An antibody Fv against an SRPBCC domain-containing protein

The surface covered by the binder was a largely helical face, rich in charged side chains and bordered by loops bearing aromatic residues. It belonged to an SRPBCC domain-containing protein from Candidatus Bathyarchaeota archaeon.

Target sequence: MTTMEFKLTLNAPIETVWHTWTDSKDITNWFSPEAYIDPRMGGPYELYFDPSNHDHQSTKGCKITEIKPRTSLGFQWRGPDMFNETMNDPAPITFVHITFEVDSEKTHITVHHGGWGKGEKWEEAKAWHIRAWEGVLAGLEKYLG

Starting Fv: VH: EVQLVQSGAEVKKPGASVKVSCKASGYVSKLDLFYWVRQAPGQGLEWIGEIITVLTVSNFNEKFKSRATLTVDTSTSTAYLELSSLRSEDTAVYYCARLPDFYYWGQGTLVTVSS VL: DIQMTQSPSSLSASVGDRVTITCKASQNIEYFHAWFQQKPGKAPKGLIRSAPTLESGVPSRFSGSGSGTDFTLTISSLQPEDFATYYCQQLLRMPTTFGQGTKVEIK

Folding the sequences together gives this model.
Amino acid sequence: MTTMEFKLTLNAPIETVWHTWTDSKDITNWFSPEAYIDPRMGGPYELYFDPSNHDHQSTKGCKITEIKPRTSLGFQWRGPDMFNETMNDPAPITFVHITFEVDSEKTHITVHHGGWGKGEKWEEAKAWHIRAWEGVLAGLEKYLG
Amino acid sequence: EVQLVQSGAEVKKPGASVKVSCKASGYVSKLDLFYWVRQAPGQGLEWIGEIITVLTVSNFNEKFKSRATLTVDTSTSTAYLELSSLRSEDTAVYYCARLPDFYYWGQGTLVTVSS
Amino acid sequence: DIQMTQSPSSLSASVGDRVTITCKASQNIEYFHAWFQQKPGKAPKGLIRSAPTLESGVPSRFSGSGSGTDFTLTISSLQPEDFATYYCQQLLRMPTTFGQGTKVEIK
């Protein structure tokens, strides 16, 4: 597998869902304790899972690679430190791409996480991220509930 | 090498709650994934759920979602499973394990639910 | 839910026999598969993850193969300590489901 995919229907209008992915304060209600996002092409997409040290357990240095308001969002991904030798060396290797579609009064999103390499360490990284995404996205669903 | 040591056997009545502990003796990262499995007498293995501490998110088998709570105390390297509203069919040995290194399972905790 | 089906449910074998256990997933699980050994009264132990990778300390007589939906555990020359129940597990989707187990008994 070179890409993982998650599909959700969220109980919120598309403007609200877009905001939860692109606003530094809003994203901290469901994804990471702190964030720094500037929602423009090439802007930072930085999620900090350890507020005491932004250089670790974070997407620091990751940038937005695609942004079409209320339609699509793409950004580089940096994995947890335990996957530095695969996901983060010499630079962030994987990427995330999200599509947003109106679904009646709700919003349908598709989350793609691609760029995975091969080998045992990469399989560990993929397995961890599958579990992490399912938990994080369930949290988004609950947040928008 | 990480060893996982679980709390001792419990006998409970239907409707009660049980809290099982699982202490890791080695390094535990905030990103470790702890998961819980049970095995009813003479039966196979059934996954209950898992927790990733840094995300403060637990994933559950839907069967247990309304009755199970998972926590980790990183200061003591101890994971906890709490299961409420116990029924006789919850009688099982409860195991903890962790990822990425799942070779190391806890020794198991027998929970017996009887009137 | 992804169903994991093991074959056989039990088998009888002698020391030195070659033993083969199969595990079939109801959906493509790629490499997200594991094998466990459980002896009576003991916790399961991981043998193989992400087929065919052996866990550290697992004897080389154990081997795993497969991807997608069909997975095999092989014990090339059965030893007395290998009489146990063996489980497969998929790790791709929640709930992460186990096979029903294969009991390997002394003939």

All structures and effects on binding described here were computed, and none was measured at the bench. Numbering is sequential along each chain and follows no antibody scheme. Binder residues are marked VH or VL, and unmarked residues are the target's. Each variant was made from, and compared with, the best design so far, termed the incumbent.

The first variant combined VL Glu30→Gln and VL Arg93→Gln. The glutamate had grazed Met1, and the arginine Glu5, Phe6, Ile130 and Glu134. The pair scored far below the incumbent and could not be placed reliably on the target. Charge complementarity may have mattered despite such light contacts.

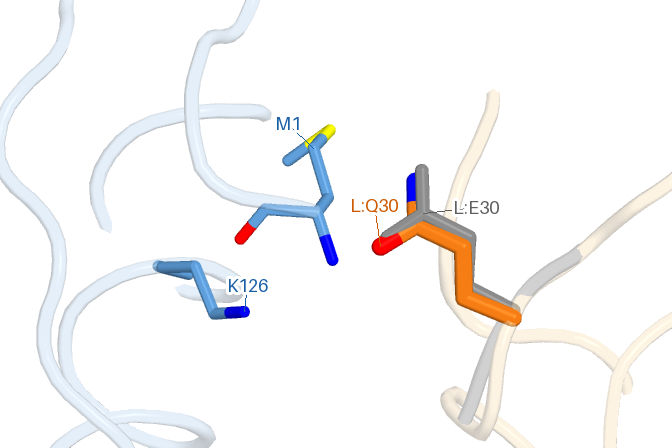
VL Glu30→Gln laid onto the earlier pose near Met1 and Lys126, with the old side chain gray, the new orange and target residues blue. Here and below, any dashes link polar atoms that lie close in one sampled model; some don't hold up in repeat predictions, and the text doesn't count them.

VL Met94→His replaced a CDR-L3 residue resting against Glu134. Predicted binding was essentially unchanged. Histidine kept that contact and added a hydrogen bond, perhaps offset by the loss of the salt bridge from VL Arg49 to Glu120.

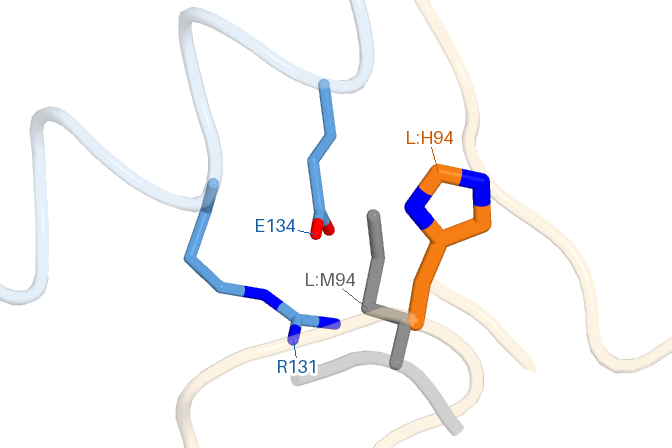
VL Met94→His beside Arg131 and Glu134.

VL Phe32→Ile removed a CDR-L1 ring that lay across Lys126, Ala127 and Ile130. The variant scored about level with the incumbent. Isoleucine only skimmed the helix, but a new hydrogen bond from VH Ser29 to Gln57 and a salt bridge from VL Glu30 to Lys126 may have compensated.

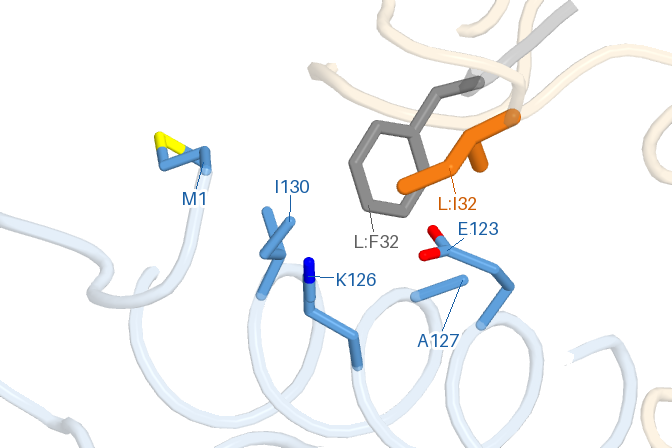
VL Phe32→Ile with Glu123, Lys126, Ala127 and Ile130.

VH Asn59→Gln lengthened a CDR-H2 amide that hydrogen-bonded to the backbone of Arg131 and Gly135. The calculation showed no real preference. Glutamine gave up those bonds and leaned on Gly135, suggesting that they were dispensable.

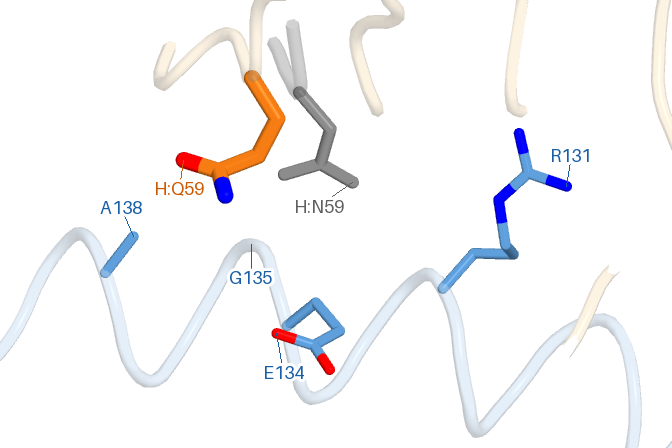
VH Asn59→Gln near Arg131, Glu134, Gly135 and Ala138.

In CDR-H1, VH Leu31→Met accompanied VH Leu33→Phe. The former leucine had contacted Gln57, Pro80 and Trp128, the latter Arg131. Modelled binding stayed much the same. Methionine made no lasting contact, while phenylalanine covered both Trp128 and Arg131, so a gain possibly balanced a loss.

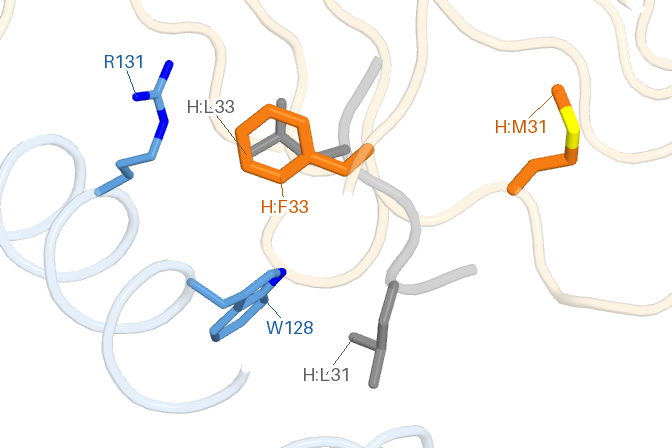
VH Leu31→Met and VH Leu33→Phe by Trp128 and Arg131, with the old binder laid onto the new pose.

VH Leu55→Arg and VL Thr53→Glu introduced charges where leucine had met Phe49, Ala132 and Val136, and threonine had met Glu120. Their joint effect was computed to be roughly neutral. Arginine lay against Phe31 and Phe49, its long chain plausibly standing in for leucine, while glutamate sat near the like-charged Glu120.

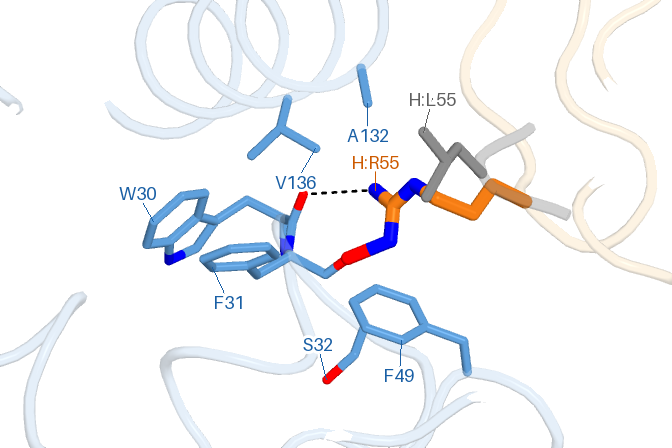
VH Leu55→Arg among Phe31, Phe49, Ala132 and Val136.

VL Phe32→Tyr added a hydroxyl to the ring over Lys126, Ala127 and Ile130, and VL Arg93→Ser shortened the arginine near Glu5 and Glu134. The calculation strongly disfavored this variant, and no dependable pose emerged. As in the first variant, VL Arg93 had been removed, hinting that its charge mattered.

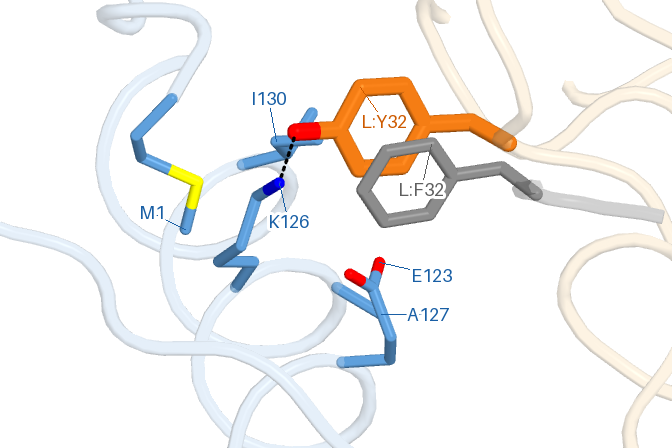
VL Phe32→Tyr near Glu123, Lys126, Ala127 and Ile130.

VL Glu30→Thr, on the fringe of Met1, came with VL Arg49→Asn, at a framework residue salt-bridged to Glu120 and Glu124. The variant scored below the incumbent, and its placement was uncertain. A short, neutral asparagine could not reproduce those bridges, a likely cause, although neither substitution was tested alone.

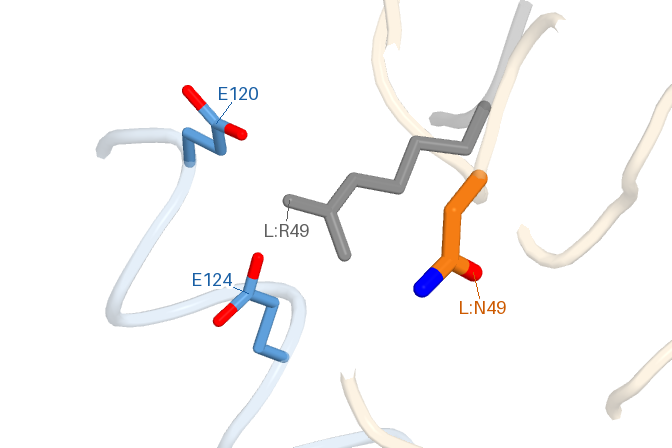
VL Arg49→Asn opposite Glu120 and Glu124.

VH Leu99→Tyr enlarged a CDR-H3 residue that scarcely reached Arg131. It was predicted to boost binding, and this variant displaced the starting design as incumbent. Tyrosine settled against Trp128 and hydrogen-bonded to the backbone of Glu124, apparently spanning a gap that leucine had left open.

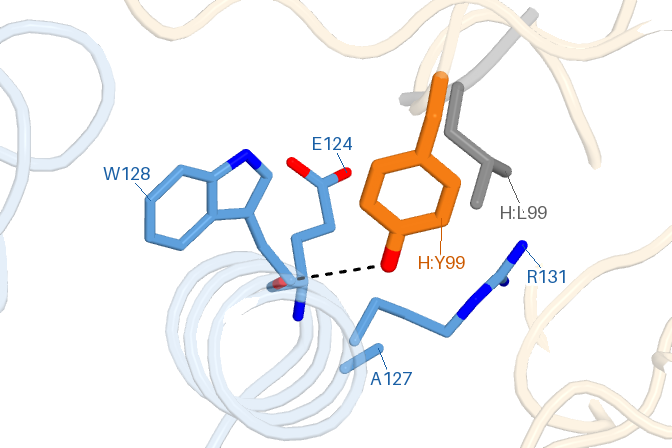
VH Leu99→Tyr with Glu124, Ala127, Trp128 and Arg131.

On that background, VH Leu33→Tyr altered a contact with Arg131, and VH Val57→Lys a glancing approach to Gly135 and Gly139. The result scored far below the incumbent, with no trustworthy pose. Burial of the hydroxyl or repulsion between the new lysine and Lys142 was conceivable, but the cause remained unresolved.

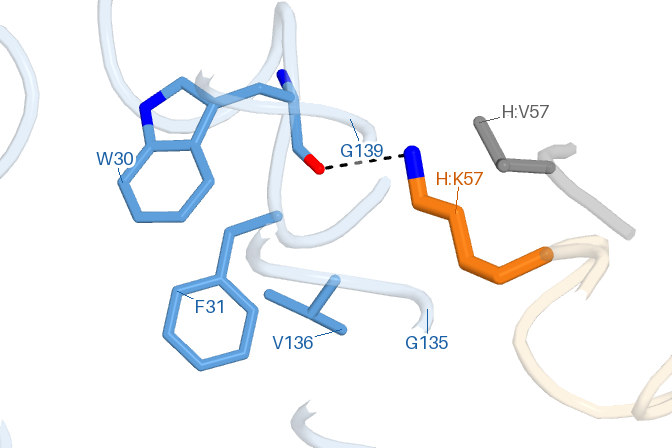
VH Val57→Lys near Trp30, Phe31, Gly135, Val136 and Gly139.

VL Glu30→Gly and VL Leu91→Ala trimmed two side chains. In this incumbent the glutamate lay against Met1 and bonded to its backbone, whereas the leucine only brushed Arg131. The pair was predicted to diminish binding. Alanine still brushed Arg131 but glycine lost Met1, so that contact, or the stiffness of the loop, may have contributed.

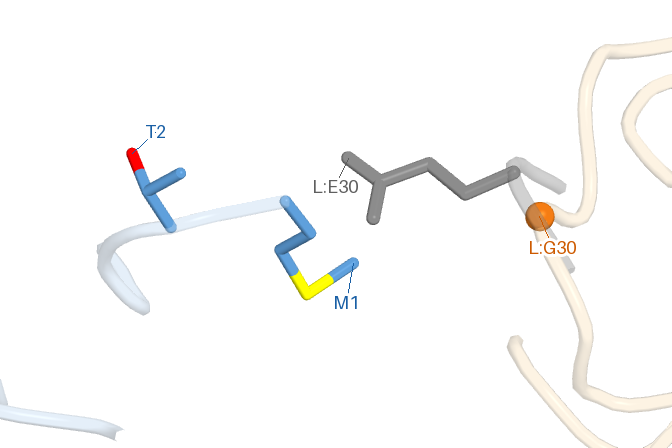
VL Glu30→Gly beside Met1 and Thr2.

VH Val57→His, near Gly135 and Gly139, was paired with VH Tyr99→Arg, which replaced the ring engaging Glu124 and Trp128. The variant roughly tied with the incumbent, and VH Tyr99 was retained. Histidine's contacts with Gly139 and Lys142 perhaps made up for placing arginine near the positive Arg131.

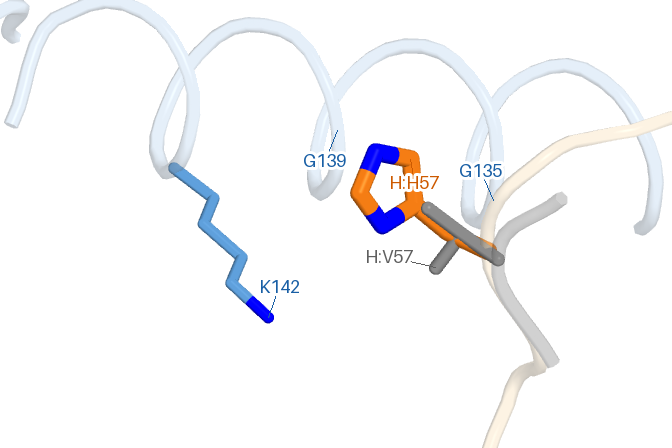
VH Val57→His with Gly135, Gly139 and Lys142.

VL Phe32→Tyr and VL Arg93→Ser were then tried in the presence of VH Tyr99. Here the phenylalanine still covered Lys126, Ala127 and Ile130, and the arginine formed a salt bridge with Glu134. The calculation disfavored the pair. Tyrosine kept Lys126 and Ala127, but serine had no stable partner, making the lost bridge a plausible cause.

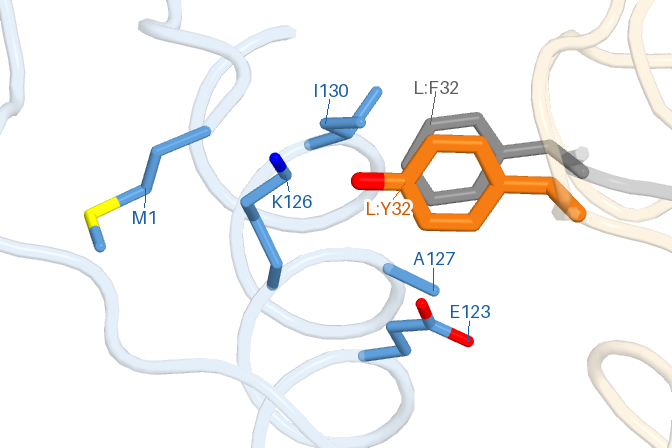
VL Phe32→Tyr with Met1, Glu123, Lys126, Ala127 and Ile130.

Another variant joined VL Phe32→Tyr, over the same helical patch, to VH Val57→Gly, which removed the side chain skirting Gly135 and Gly139. It scored above the incumbent, and both substitutions were carried forward. Tyrosine rested on Glu123 and Ala127 and hydrogen-bonded to the side chain and backbone of Glu123, while glycine remained marginal. Those bonds may have explained the gain, though glycine's share was not isolated. The result also cast further suspicion on VL Arg93→Ser in the earlier pairings.

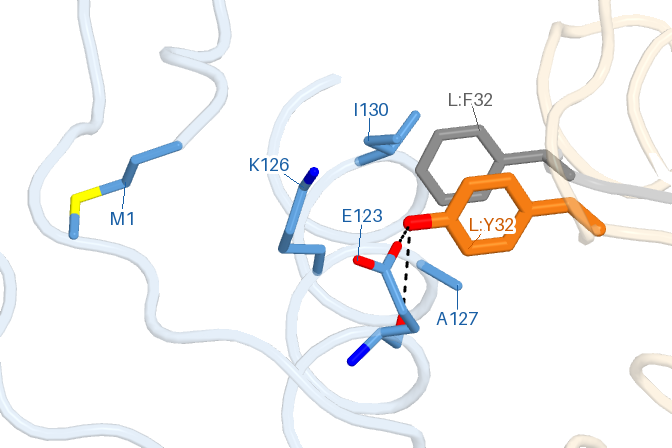
VL Phe32→Tyr alongside Glu123, Lys126, Ala127 and Ile130.

VH Phe34→Ser changed a CDR-H1 residue with no persistent target contact. Binding was predicted to diminish. Serine likewise stayed clear of the target, and contacts elsewhere, some gained and some lost, gave no clear explanation. The ring may have supported the binding loops from within the domain.

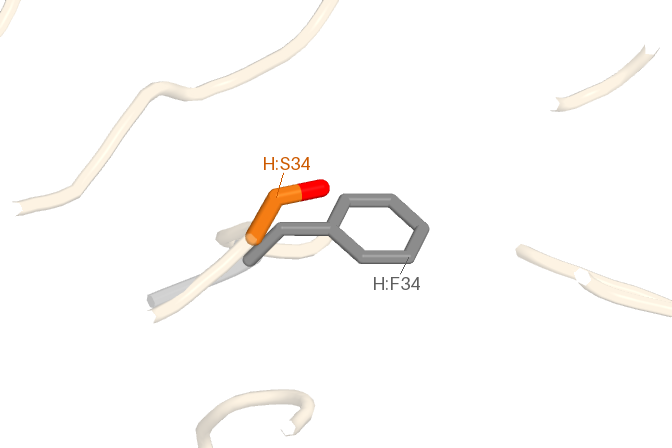
VH Phe34→Ser, with no target residue close enough to draw.

VH Leu33→Phe, at the leucine adjoining Arg131, was next examined alone. It scored on a par with the incumbent and was not kept. The ring reached Trp128, Arg131 and Ala132, but VH Ile52 lost Trp128 and VH Leu55 lost Val136, suggesting that the packing had mostly been redistributed.

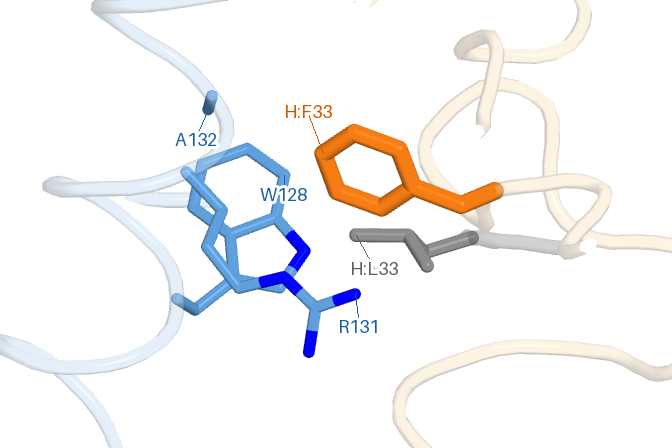
VH Leu33→Phe with Trp128, Arg131 and Ala132.

In CDR-H2, VH Ile52→Val was combined with VH Asn59→Thr. Isoleucine had contacted Trp128 and Ala132, while asparagine had touched Glu134 and bonded to the backbone of Arg131 and Gly135. The calculation favored the variant, which became the incumbent. Valine kept only Ala132 and threonine only Glu134, but VH Thr56 gained a backbone hydrogen bond with Lys142, and VL Glu30 bonded to the backbone of Met1. The compact side chains perhaps let the loop seat differently, since their own contacts did not explain the gain.

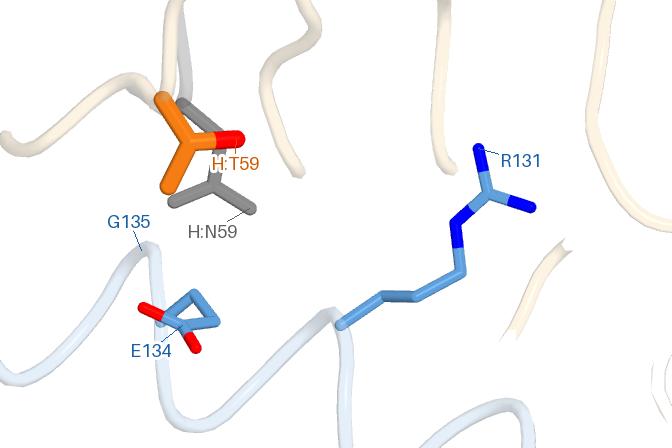
VH Asn59→Thr near Arg131, Glu134 and Gly135.

The best design overall thus carried VH Ile52→Val, VH Val57→Gly, VH Asn59→Thr, VH Leu99→Tyr and VL Phe32→Tyr. It scored far above the starting Fv, and its interface was predicted with confidence.

Final Fv: VH: EVQLVQSGAEVKKPGASVKVSCKASGYVSKLDLFYWVRQAPGQGLEWIGEIVTVLTGSTFNEKFKSRATLTVDTSTSTAYLELSSLRSEDTAVYYCARYPDFYYWGQGTLVTVSS VL: DIQMTQSPSSLSASVGDRVTITCKASQNIEYYHAWFQQKPGKAPKGLIRSAPTLESGVPSRFSGSGSGTDFTLTISSLQPEDFATYYCQQLLRMPTTFGQGTKVEIK

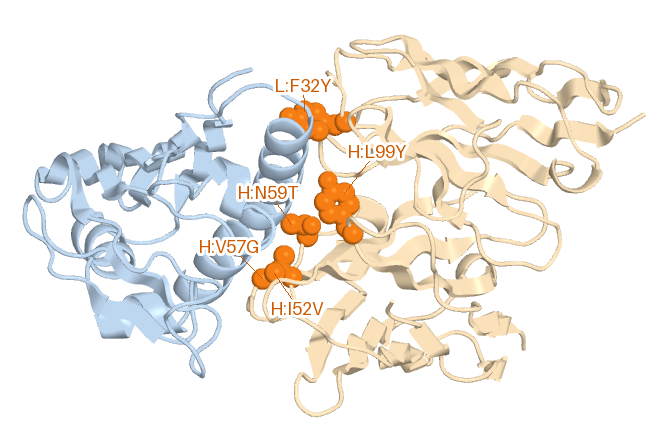
The final complex, with the target pale blue, the binder pale orange and side chains differing from the start as orange spheres.

Taken together, the predictions favored a hydrophobic VH surface flanked by polar VL contacts. VH Leu31, VH Val54 and VH Leu55 gathered around Phe49, while VH Leu33 and the salt-bridging VH Glu50, which was never varied, met Arg131. Tyrosine at VH 99, reaching Trp128, gave the only gain traced to a single substitution, although arginine was tolerated there alongside VH His57. Compact residues at VH 52, 57 and 59, and a tyrosine at VL 32 bonding to Glu123, were favored as members of pairs.

The calculation also preferred designs that kept VL Arg49 near Glu124, VL Arg93 near Glu134 and VL Glu30 near Met1, again on evidence from paired substitutions. It argued against removing those charges, replacing VH Phe34 with serine, or combining VH Tyr33 with VH Lys57. Additional contacts alone, as at VH 33 and VL 94, did not suffice to improve predicted binding.